# Fitting a nanobody to a bacterial ribosome-associated protein

An arginine projects from one strand of the target, the bacterial sigma 54 modulation protein / S30EA ribosomal protein. Its charged tip can form salt bridges, while its hydrocarbon stem offers a packing surface beside a leucine and a histidine.

Target: MQIQVNTDDNISGRETLVARVQEDVEQGLARFAQQVTRIEVHLSDENAAKPGDSDKRCLMEARPSGQKPVAVTHMAATLPEAWAGAIKKLRALLDTQLGKLNEKKGAESIRDNDLR

Starting nanobody: QVQLVESGGGLAKPGGSLRLSCVATGTFYYIPLMGWYRQAPGKDRELVAEILIDGRTNYADSVKGRFTISRDDAKNAVYLQMSDLKSEDTAVYYCNIIARVDRGGKPVLAKYWGQGTRVTVSS

This is the structural model for those sequences.
Amino acid sequence: MQIQVNTDDNISGRETLVARVQEDVEQGLARFAQQVTRIEVHLSDENAAKPGDSDKRCLMEARPSGQKPVAVTHMAATLPEAWAGAIKKLRALLDTQLGKLNEKKGAESIRDNDLR
Amino acid sequence: QVQLVESGGGLAKPGGSLRLSCVATGTFYYIPLMGWYRQAPGKDRELVAEILIDGRTNYADSVKGRFTISRDDAKNAVYLQMSDLKSEDTAVYYCNIIARVDRGGKPVLAKYWGQGTRVTVSS
């Protein structure tokens, strides 16, 4: 599973942020590693000139094999909270979308074995 | 490389309606996120509504039930239908997207802003 992280120009410490995001995404989405080929992450500060609640954004896009890309977004007071929330949303979305595929796949496999 | 062209702002009375439009032009692969922000005089810019490529939406609490965001990917456009307008909705409204673009032969996600369209709601 390939993870690419991009940030707005006004975000400092990019090398450290990229490594932290990659680690958290790898851990949080590990069970989808064989079904998702790529995760793309964009971090931004929506109101960098003035402090405010929930002004950091993480957009996270997953590319499941043979399916259309899906994306989630999460806003929070800090960048780590933003990408943590995006991971949770994306995990829930992939559970629903790929869980339906796995459920169908598993049911078909079980029926085939029972008949044979 | 990407340009956003906004339209539909203007003057409205309380309880009235306006429809904002924004069209993305230029060179890009696709647009995972499109949205609208607003900034009233003396206030911070705030998210109004946003829509993901799969159609899922988020709204600011202050506009839920009154505003509806939609997108037309054939036109690369995003719309904001504003109904039951209030004086508190007076602001400059900015189109915003995160698009997948080519930068030096490398596909990346990048953010773009429109120049803004003014909405005035006065009694």
């Amino acid at each position: 599973m390939q993870i690419q992280v991009n940030t707005d120009d006004n975000i400092s410490g990019r090398e450290t942020l990229v490594a932290r995001v990659q680690e958290d995404v790898e851990q949080g989405l590990a069970r989808f590693a064989q079904q998702v080929t790529r995760i793309e992450v964009h971090l931004s500060d929506e109101n960098a000139a003035k402090p405010g609640d929930s002004d950091k954004r993480c957009l996270m896009e997953a590319r499941p094999s043979g399916q259309k890309p899906v994306a989630v977004t999460h806003m929070a007071a800090t960048l780590p909270e933003a990408w943590a929330g995006a991971i949770k949303k994306l995990r829930a979305l992939l559970d629903t979308q790929l869980g339906k595929l796995n459920e169908k796949k598993g049911a078909e496999s079980i029926r085939d074995n029972d008949l044979r | 490389q990407v340009q956003l062209v906004e339209s539909g702002g203007g003057l409205a009375k309380p309880g009235g309606s306006l429809r904002l439009s924004c069209v993305a032009t230029g060179t890009f692969y696709y647009i995972p996120l499109m949205g609208w922000y607003r900034q009233a005089p003396g206030k911070d810019r705030e998210l109004v509504a946003e829509i993901l490529i799969d159609g899922r939406t988020n709204y600011a609490d202050s506009v839920k039930g009154r505003f509806t965001i939609s997108r037309d990917d054939a036109k690369n456009a995003v719309y904001l239908q504003m109904s039951d307008l209030k004086s508190e909705d007076t602001a400059v409204y900015y189109c915003n997207i995160i698009a997948r673009v080519d930068r030096g032969g490398k596909p990346v996600l990048a953010k773009y802003w429109g120049q803004g369209t003014r909405v005035t709601v006065s009694s």

That arginine, target R57, initially pairs with binder E50 and hydrogen-bonds to binder Y37. Numbering runs sequentially along each chain and follows no antibody scheme. All structures and changes in binding here are computed, not measured.

## CDR loops against the central strands

Problem: With L52Y and I98L, is predicted binding tighter, looser or the same?

Solution: Much looser. Originally, binder L52 in CDR2 rests on target A71, and binder I98 in CDR3 on target L59. This candidate yields no reliable structure, so contacts cannot explain the loss.

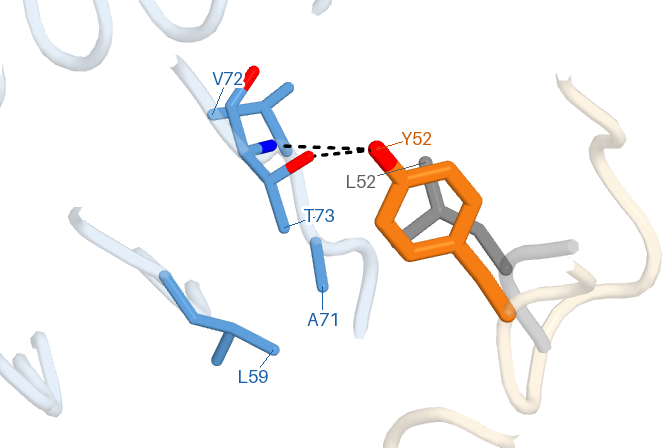
L52Y near target L59, A71, V72 and T73, with the old side chain gray, the new one orange and target residues blue. The close-ups each come from a single predicted structure, whose polar contacts are dashed; the discussion ignores those that don't recur across predictions.

Problem: Is L33F with L109W an improvement or a regression over the start?

Solution: Neither; predicted binding is on par, and the starting design stays. In CDR1, F33 keeps the leucine's contacts with target R57 and L59. In CDR3, W109 extends beyond target E40 and H42 to V41, L59 and E61, yet the broader coverage brings no net benefit.

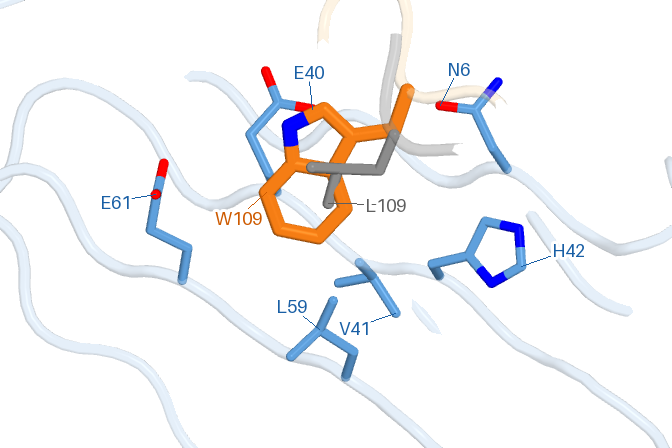
L109W among target E40, V41, H42, L59 and E61.

Problem: After I98L alone, how well does the nanobody bind?

Solution: Less well than before, the prediction says. Leucine retains target L59 and adds H42, so the contacts do not explain the decline. Its different branching may fit less comfortably.

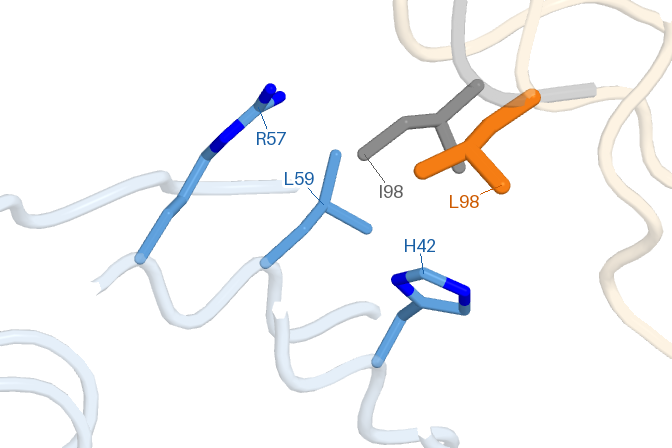
I98L beside target H42, R57 and L59.

Problem: Is I98F with V108A likely to gain or lose affinity?

Solution: It is predicted to gain, and becomes the best design so far. Where isoleucine meets only target L59, the ring spans H42, R57 and L59. CDR3 position 108 merely grazes target Q4 and N6 either way. The ring is a plausible cause, but this candidate cannot separate the mutations.

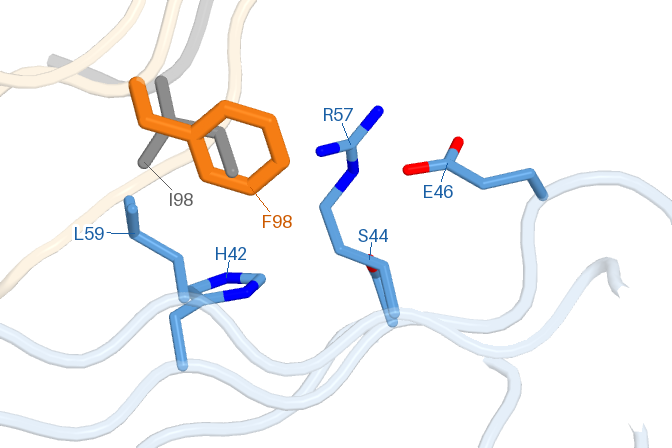
I98F beside target H42, R57 and L59.

Problem: Add A99P: does binding drop?

Solution: No, predicted binding climbs, and P99 is carried forward. Neither residue at this CDR3 position steadily touches the target. Elsewhere, binder K111 gains packing against target S44, and binder R45 a backbone hydrogen bond to target N47. Proline may help by restricting the loop's shape.

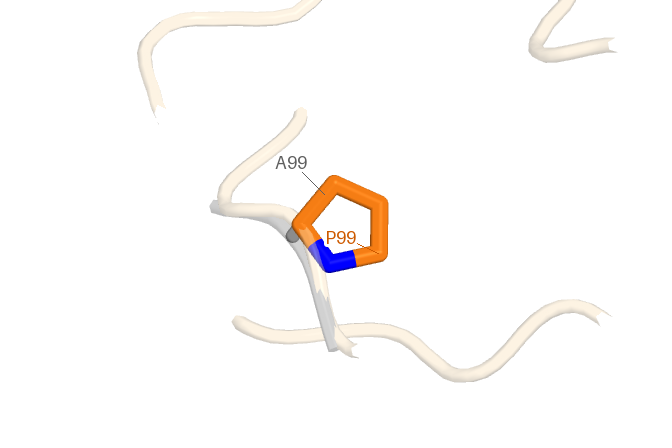
A99P, with no target residue close enough to draw.

Problem: What is the verdict on R100Y with A108T: tighter, looser or the same?

Solution: Looser, as modelled. In CDR3, Y100 removes a positive charge near target R38 and R63 and hydrogen-bonds to E61, but sacrifices the salt bridge to E40. Binder T108 gains a hydrogen bond to target Q4, while binder P107 loses its backbone bond there.

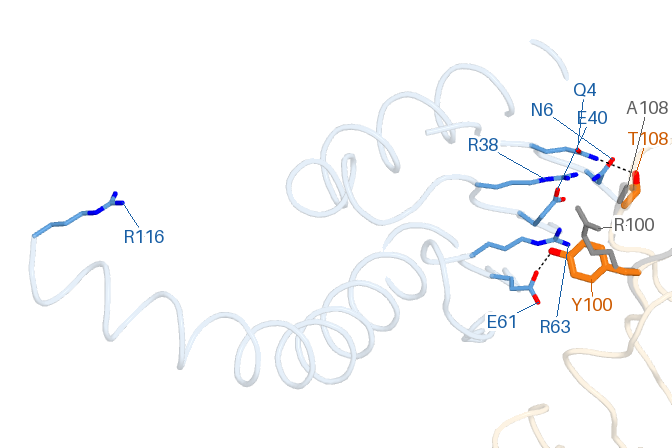
R100Y and A108T near target Q4, R38, E40, E61 and R63.

Problem: Does R56F with F98H improve on the best design so far, or regress?

Solution: It is a large predicted regression. CDR2 position 56 loses its hydrogen bond to the backbone of target A71. The smaller, more polar H98 keeps target L59 but lets go of H42 and R57. Either loss could matter.

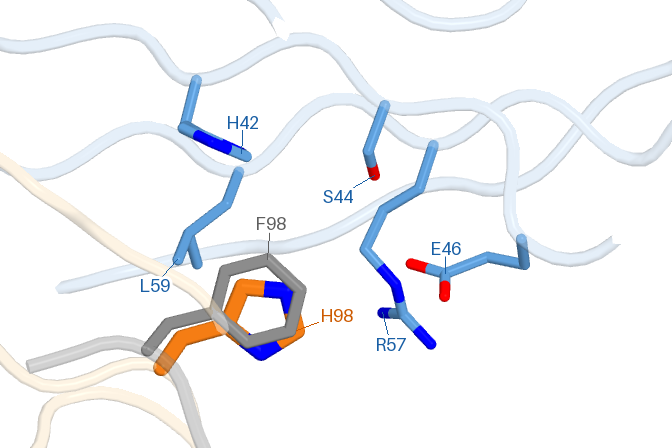
F98H beside target H42, R57 and L59.

Problem: How well does the design bind after A108T alone?

Solution: It is expected to bind less well. Alanine only brushes target Q4, N6 and E40, whereas threonine hydrogen-bonds to Q4. However, binder R45 loses its bond to target N47, and binder K111 its packing on target S44. The new bond may come at the cost of the wider fit.

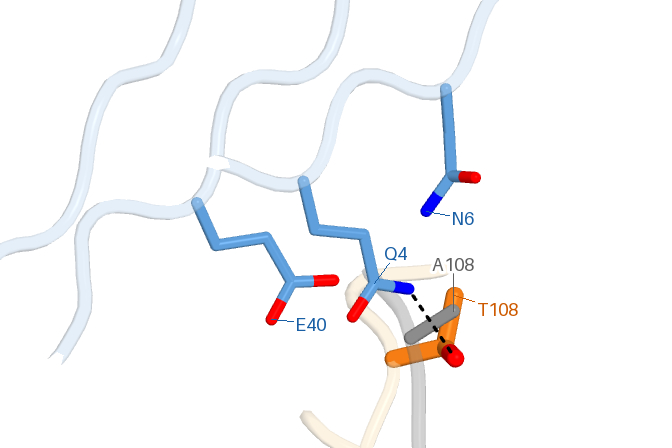
A108T near target Q4, N6 and E40.

Problem: Should F98E gain or lose affinity?

Solution: It is predicted to lose a great deal. Glutamate still touches target H42 and L59, hydrogen-bonds to H42 and replaces packing on R57 with a salt bridge. These bonds probably cannot repay the cost of stripping water from a charge in this spot.

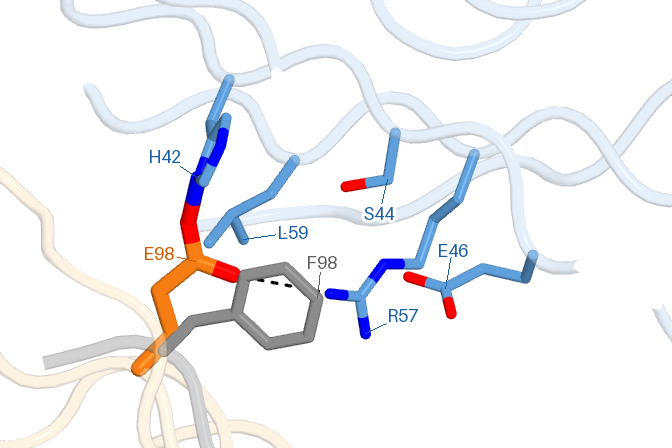
F98E beside target H42, R57 and L59.

## CDR2 and the neighbouring core

Problem: Judge L52A: does binding drop?

Solution: Yes, computed binding drops sharply. Leucine lies against target A71 and V72, while alanine scarcely reaches A71. Binder Y30, L33 and Y37 also lose packing contacts, suggesting that L52 helps seat the nanobody.

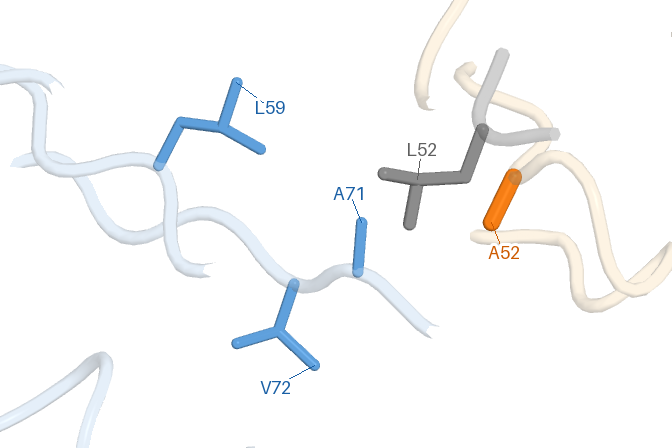
L52A near target L59, A71 and V72.

Problem: Does the reversion F98I leave binding tighter, looser or the same?

Solution: Looser, by prediction. Isoleucine touches target H42 and L59 but misses R57. This single mutation isolates the value of phenylalanine, whose broad nonpolar ring seems to suit all three.

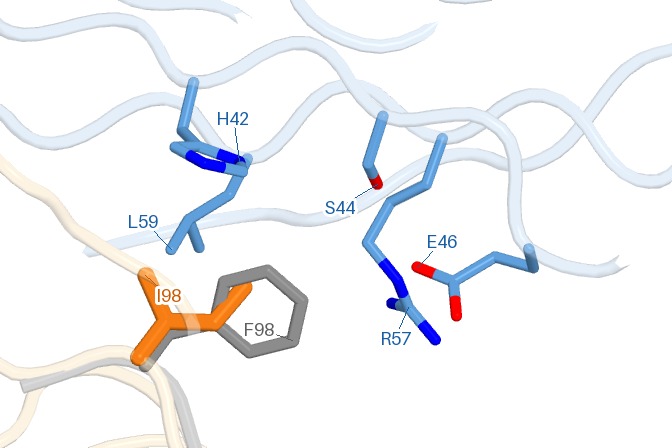
F98I beside target H42, R57 and L59.

Problem: Is R56K an improvement or a regression?

Solution: Neither; modelled binding is on par, and R56 stays. Lysine loses the hydrogen bond to the backbone of target A71, so that bond appears dispensable. This casts suspicion on F98H in the earlier pair, though R56F is never tested alone.

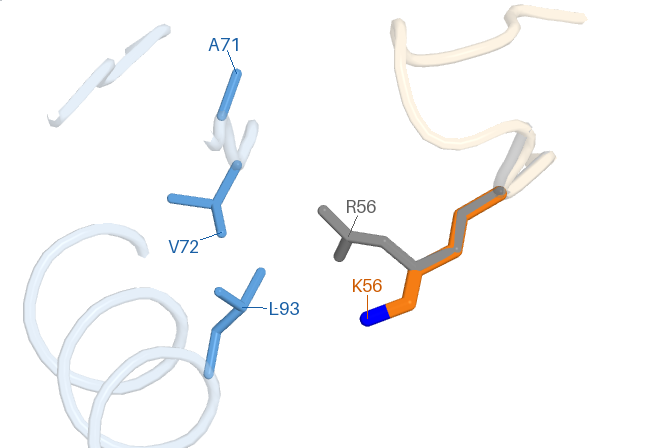
R56K near target A71, V72 and L93.

Problem: After I53R, how well does the nanobody bind?

Solution: Better than before, in the prediction, making this the best design so far. Isoleucine at this CDR2 position has no lasting target contact, and arginine only skims target P69. Binder R45 even loses its bond to target N47, so the contacts leave the gain unexplained.

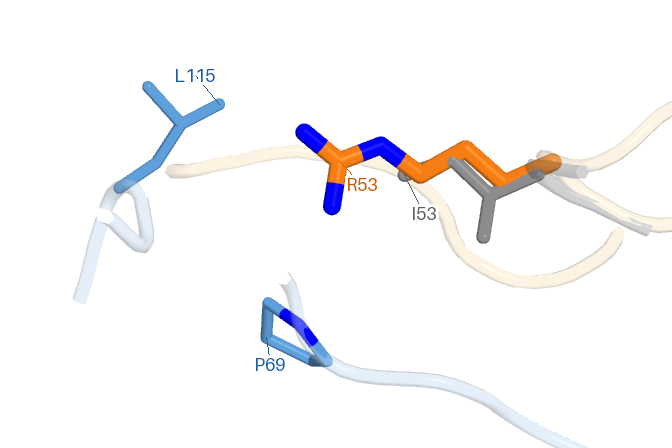
I53R near target P69 and L115.

## CDR1 and CDR3 across the sheet

Problem: Is Y30F likely to gain or lose affinity?

Solution: A loss is expected. In CDR1, tyrosine both leans on target E61 and hydrogen-bonds to it. Phenylalanine keeps the packing and adds target P69, but lacks the hydroxyl, whose bond is apparently worth more.

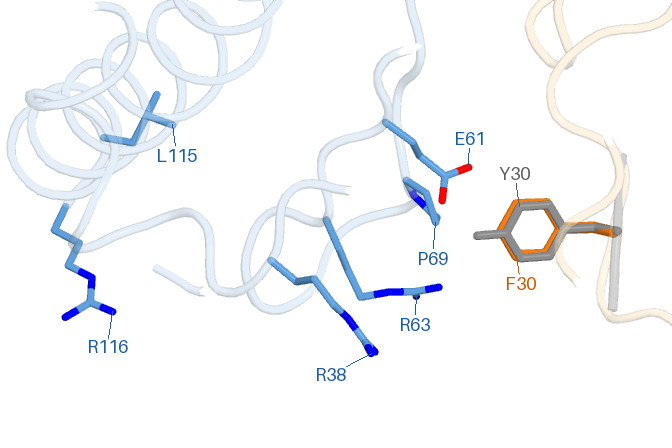
Y30F near target R38, E61, R63 and P69.

Problem: With Y30L instead, does binding drop?

Solution: Yes, predicted binding drops. Leucine gives up both interactions with target E61 and hardly reaches P69, again suggesting a role for the tyrosine hydroxyl.

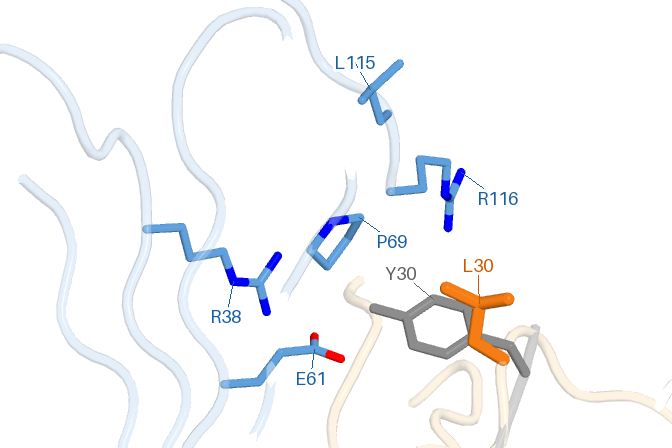
Y30L near target R38, E61 and P69.

Problem: With F98I and A108V together, is binding tighter, looser or the same?

Solution: Looser, as computed. Isoleucine again loses the packing on target R57, while valine, like alanine, only grazes target Q4 and N6. Binder L109 gains a backbone hydrogen bond to target N6 without rescuing the candidate. The result resembles F98I alone, leaving valine's own effect unclear.

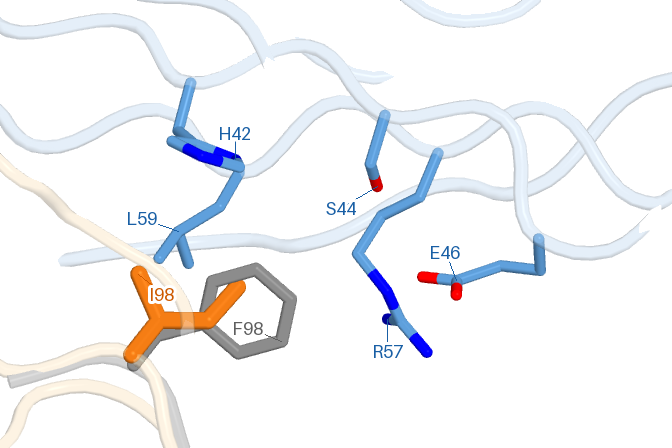
F98I beside target H42, S44, E46, R57 and L59.

## The whole interface

The best design overall carries I53R, I98F, A99P and V108A. It is predicted to bind far better than the start, with a confidently modelled interface.

Final nanobody: QVQLVESGGGLAKPGGSLRLSCVATGTFYYIPLMGWYRQAPGKDRELVAEILRDGRTNYADSVKGRFTISRDDAKNAVYLQMSDLKSEDTAVYYCNIFPRVDRGGKPALAKYWGQGTRVTVSS

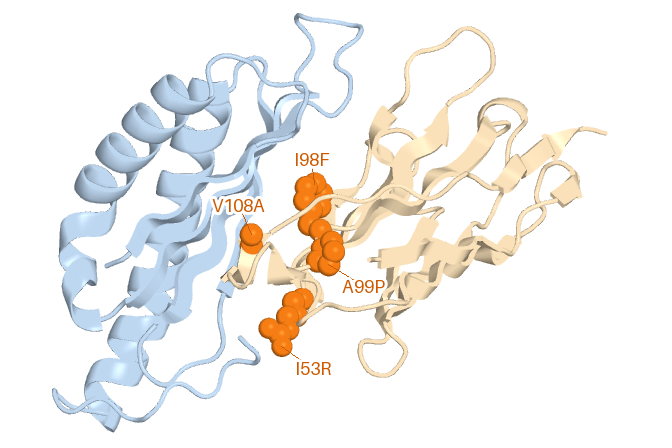
The final complex, with the target pale blue, the binder pale orange and side chains that differ from the start as orange spheres.

The predictions favor a nonpolar aromatic ring at binder position 98, spanning target H42, R57 and L59, a leucine at 52 against target A71, and a tyrosine at 30 bonding to target E61. They also favor proline at 99 and arginine at 53, despite little direct contact, and alanine over threonine at 108.

Around these, binder L33 and L109 supply packing, and enlarging both brings no predicted gain. Salt bridges join binder D44 to target K50, E50 to target R57, R100 to target E40, and K111 to target D8 and E46, though none is tested in isolation.

The predictions argue against placing a negative charge or an aliphatic side chain at 98, shrinking 52, or removing the hydroxyl at 30. Above all, they favor keeping the central nonpolar packing intact, even when a mutation offers a new salt bridge in exchange.